The target is an S-protein homolog from Camelineae: MKLRVTIFLMVVCLYTENVIGGSVFIYNNLPHGHYLQVKCKSGDTNLGFHVRRPGRFYNYAFTDHILGKTLYWCHLWKGKNWEDHVVIVAYESRDLPHRDNWVRWSARESGIYQNVNGEERFRFRYNWDGHV

The starting design is a 78-residue minibinder: DDEEEEQRLKDEFFDKVDEAFERMMRRLYRRARAAGGGSDDAEIKREHLRAFNEETGRISKDMRRKFKEFEERKRRRQ

The site lies mostly on the target's strands, where Leu71, Trp73, His75, Trp77, Val87 and Val89 form an aromatic and aliphatic surface. Around it are Lys39 and Lys41, the loop residue Trp82, and a charged patch of Glu92, Arg94 and Asp95. The binder meets this site with two helices. All structures and binding effects described here are computed, not measured.

## Candidate 1: K10W

K10W probably leaves the binder holding the target less tightly than the starting design does. Lys10, on helix 1, rests against the target's Trp82. The variant cannot be placed reliably, so its contacts offer no explanation.

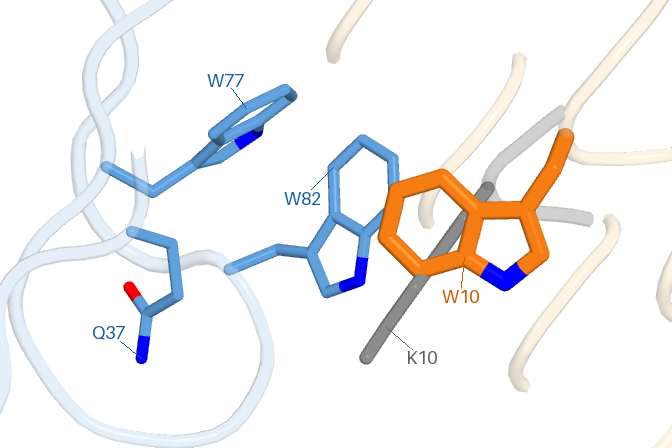
K10W, with the old side chain gray, the new one orange, and target residues Gln37, Trp77 and Trp82 blue. Throughout, dashed lines are the polar contacts of just the one model drawn; only those that persist from model to model count as bonds in the text.

## Candidate 2: A32R

The A32R variant is predicted to perform far better than the starting design. Ala32, on helix 1, makes no lasting contact, whereas arginine forms salt bridges with the target's Glu92 and Asp95. Its length and positive charge appear to bring this acidic pair within reach. A32R is carried forward.

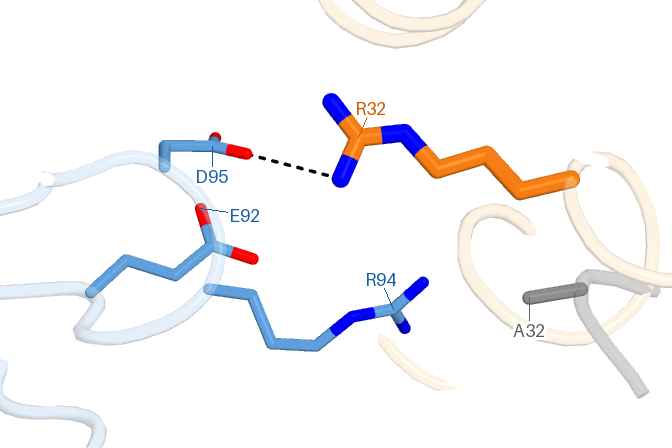
A32R with target residues Glu92, Arg94 and Asp95.

## Candidate 3: Y29E/F52M

After Y29E/F52M, predicted binding deteriorates sharply from the best design so far. The binder's Tyr29 hydrogen-bonds to the target's Glu92 and lies against Arg94. Glutamate keeps neither contact and may be repelled by Glu92. On helix 2, Met52 still touches the target's Val87, as Phe52 does. The whole binder shifts, and the two effects cannot be separated.

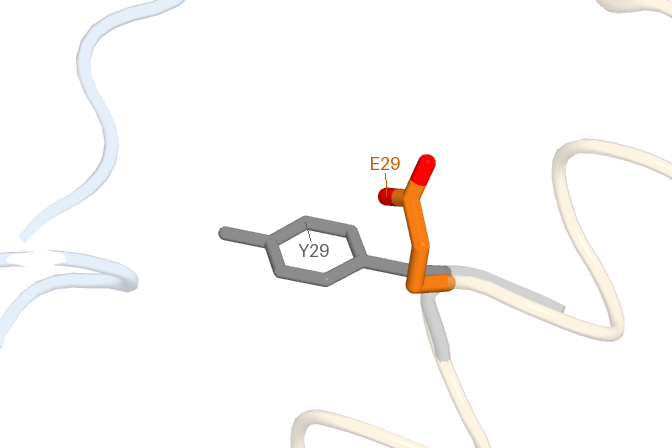
Y29E, with the old binder laid onto the new pose.

## Candidate 4: V17N

V17N likely makes a much looser binder than the best design so far. Both side chains sit against the target's His75 from helix 1, so no lost contact explains this. Plausibly, the polar amide gives up water here without gaining a hydrogen bond in return.

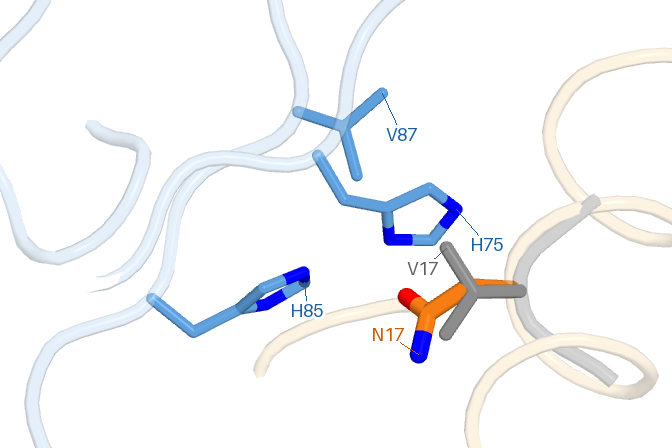
V17N with target residues His75, His85 and Val87.

## Candidate 5: Y29Q

Y29Q probably makes little difference to binding, and is not kept. Glutamine only grazes the target's Glu92, losing the tyrosine's hydrogen bond and its contact with Arg94. The binder's Arg32 and Asp41 now engage Arg94 instead, which may compensate.

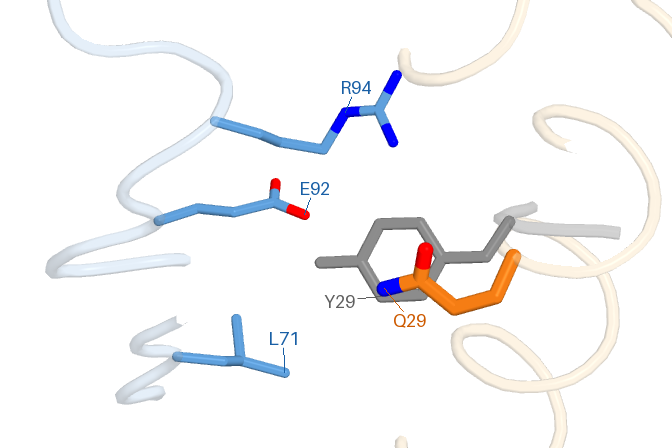
Y29Q with target residues Leu71, Glu92 and Arg94.

## Candidate 6: F14R

When F14R is modeled, the complex is strongly destabilized. Phe14, on helix 1, nestles among the target's Lys39, Phe49, His75 and Trp77, while the variant finds no dependable placement. A positive charge presumably suits this aromatic cluster poorly, especially beside a lysine.

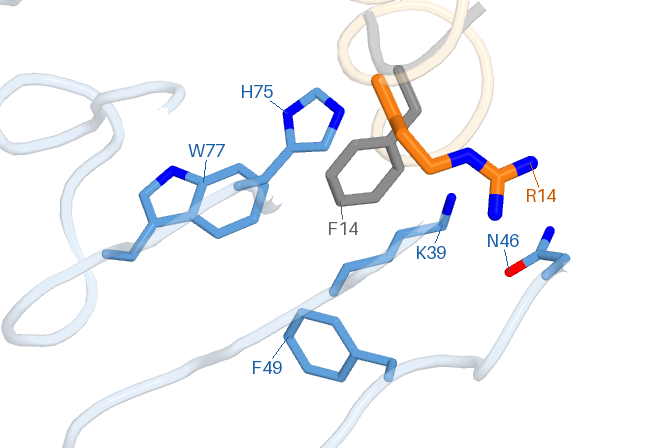
F14R laid onto the earlier pose, with target residues Lys39, Phe49, His75 and Trp77.

## Candidate 7: V17Q/D18V

V17Q/D18V probably leaves the binder gripping much less tightly. The binder's Val17 touches the target's His75, and Asp18 forms a salt bridge to Lys41 and hydrogen bonds to Trp73 and His75. The variant's binding mode is uncertain. Valine cannot make those polar bonds, and glutamine puts an amide at 17 again, so either could be responsible.

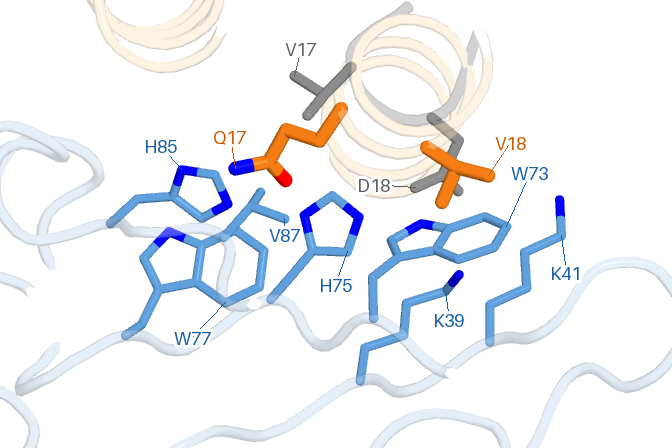
V17Q/D18V laid onto the earlier pose, with target residues including Lys41, Trp73 and His75.

## Candidate 8: E22L/Y29R

The E22L/Y29R variant is predicted to outperform the best design so far. Leu22, on helix 1, keeps the glutamate's contact with the target's Trp73, and a nonpolar side chain may suit that ring better. Arg29 gives up the tyrosine's contacts and just brushes the target's Leu71, while the binder's Arg32 and Asp41 pick up Arg94. The same rearrangement accompanies Y29Q without benefit, so it is unlikely to be the whole explanation. Neither substitution is tested alone, and both are carried forward.

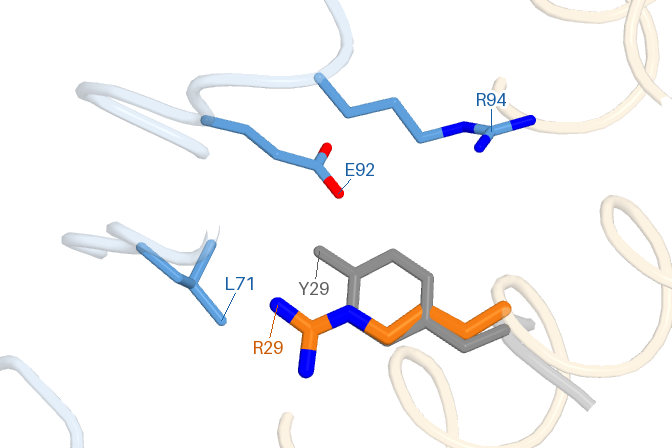
Y29R with target residues Leu71, Glu92 and Arg94.

## Candidate 9: M63F

After M63F, computed binding remains comparable. Met63, on helix 2, has no consistent partner in this design. Phenylalanine reaches the target's Trp82, but the binder's Phe13 exchanges Trp82 for Trp77, so contacts may simply be redistributed. Met63 stays.

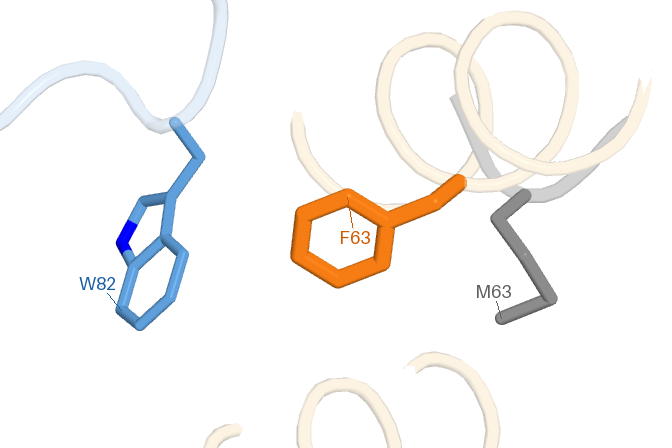
M63F with target residue Trp82.

## Candidate 10: F13M/M25L

F13M/M25L likely gives a far looser binder than the best design so far. On helix 1, Phe13 spans the target's Trp82 and His85, but methionine reaches only Trp82. Leu25 preserves the contact with the target's Leu71. Farther away, the binder's Arg32 loses Glu92 and Arg94, and Asp41 loses Arg94. The cost cannot be assigned to one substitution.

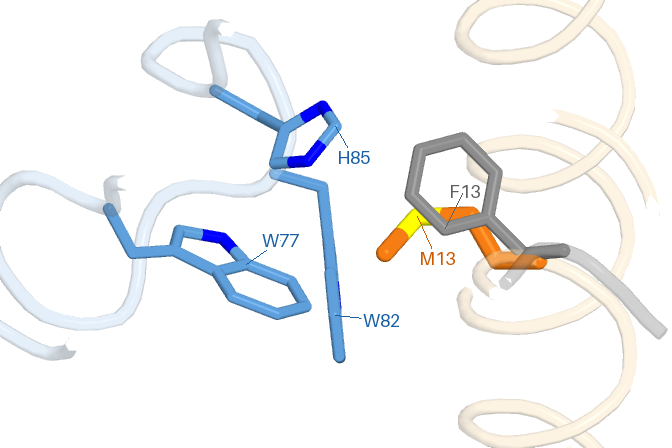
F13M with target residues Trp77, Trp82 and His85.

## Candidate 11: F21W

F21W probably impairs binding severely. Phe21, on helix 1, fits against the target's Trp73, Val87 and Val89. With tryptophan no clear binding mode emerges, suggesting that the larger ring does not fit this space.

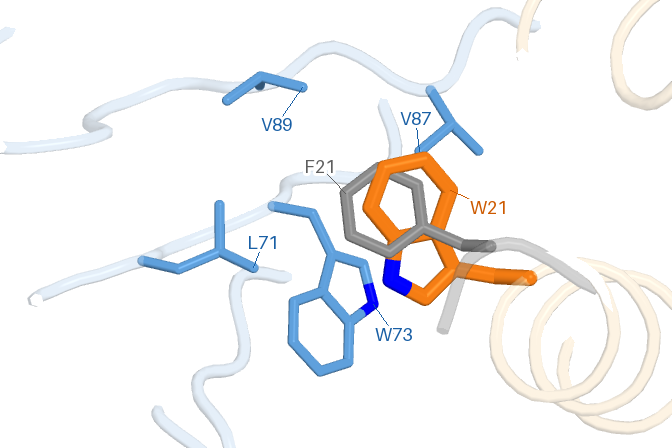
F21W with target residues Leu71, Trp73, Val87 and Val89.

## Candidate 12: F14Y/R32M

With F14Y/R32M, the modeled complex is greatly destabilized, and its geometry is uncertain. Tyrosine adds a hydroxyl where Phe14 meets the target's Lys39, His75, Trp77 and Trp82. Methionine lacks the charge that pairs Arg32 with the target's Glu92 and Asp95. Either change, or both, could matter.

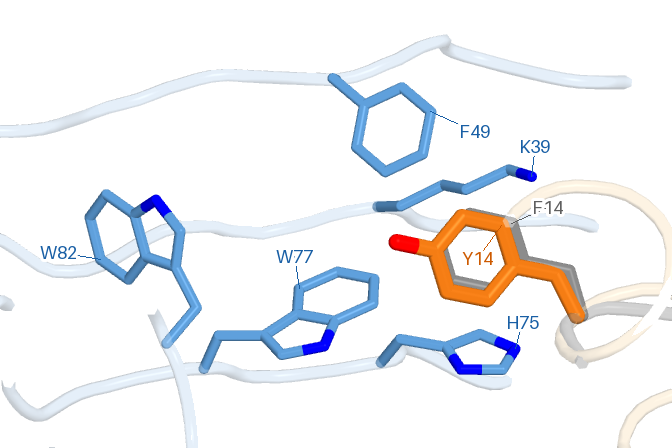
F14Y with target residues Lys39, Phe49, His75, Trp77 and Trp82.

## Candidate 13: K45A

K45A is expected to leave the target bound much less tightly. Lys45, on helix 2, runs along the target's Val89 and forms salt bridges with Glu92 and Asp95. Alanine loses all of this, and the binder's Arg32 also lets go of Glu92 and Arg94. The lysine thus seems to support the wider charged network.

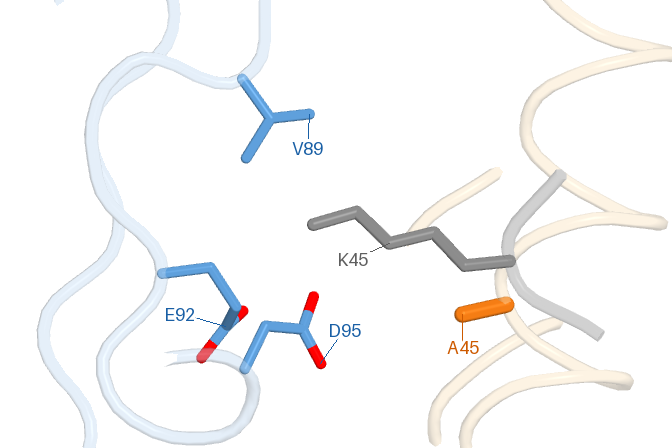
K45A with target residues Val89, Glu92 and Asp95.

## Candidate 14: F21H/F67R

The F21H/F67R variant is predicted to fare far worse than the best design so far. Histidine brings polarity where Phe21 meets the target's Trp73, Val87 and Val89, and arginine replaces the helix 2 ring that leans on the target's Trp82. Lost hydrophobic packing is a plausible cause, but the variant has no trustworthy placement and neither change is isolated.

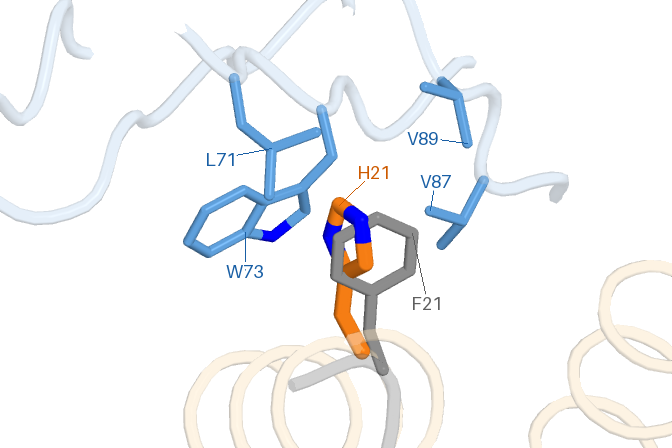
F21H laid onto the earlier pose, with target residues Leu71, Trp73, Val87 and Val89.

## Candidate 15: T56K

After T56K, predicted binding improves. Thr56, on helix 2, has no stable contact. Lysine extends along the target's His85 and Val87, hydrogen-bonds to His85 and forms a salt bridge with Asp129, apparently using both its aliphatic stem and its charged tip. T56K is carried forward.

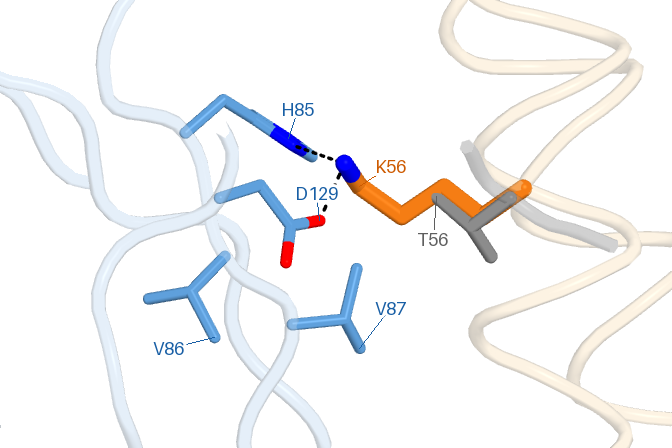
T56K with target residues His85, Val86, Val87 and Asp129.

## Candidate 16: F13I/M63F

F13I/M63F likely makes a looser binder than the best design so far. Ile13 keeps the target's Trp82 but loses His85, as Met13 does. Position 63 here touches Trp82 with either side chain. Despite some new contacts elsewhere, the binder's Lys56 loses Asp129 and Phe67 loses Trp82. M63F alone is about neutral in an earlier background, so suspicion falls on F13I.

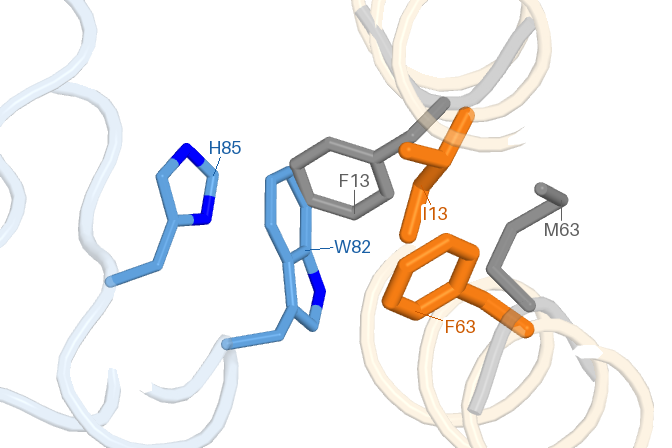
F13I/M63F with target residues Trp82 and His85.

## What the target wants

The best design carries E22L/Y29R/A32R/T56K and is predicted to bind far better than the start, with a confidently modeled interface: DDEEEEQRLKDEFFDKVDEAFLRMMRRLRRRRRAAGGGSDDAEIKREHLRAFNEEKGRISKDMRRKFKEFEERKRRRQ

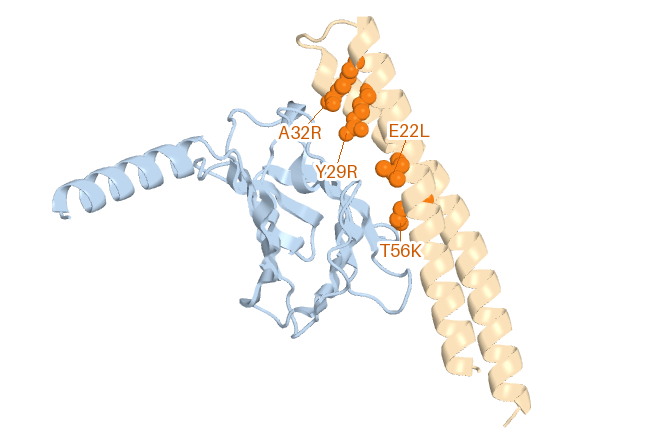
The final complex, with the target pale blue, the binder pale orange, and side chains that differ from the start as orange spheres.

The predictions favor a hydrophobic face on helix 1, with phenylalanines at 13, 14 and 21 and valine at 17, alongside Asp18 bonded to the target's Lys41, Trp73 and His75. The binder's Leu22, Met25, Phe52, Met63 and Phe67 extend the nonpolar surface, though their separate contributions are less certain.

They also favor long, positive side chains facing the target's acids: Arg32 and Lys45 toward Glu92 and Asp95, and Lys56 toward Asp129. There is some latitude at 29, which accepts glutamine or, with Leu22, arginine, and at 63, which accepts phenylalanine.

The predictions argue against tryptophan at 10 or 21, arginine at 14, a polar amide at 17 and trimming Lys45 to alanine. Less directly, the paired substitutions caution against removing the ring at 13 or the carboxylate at 18, and against placing an acid at 29.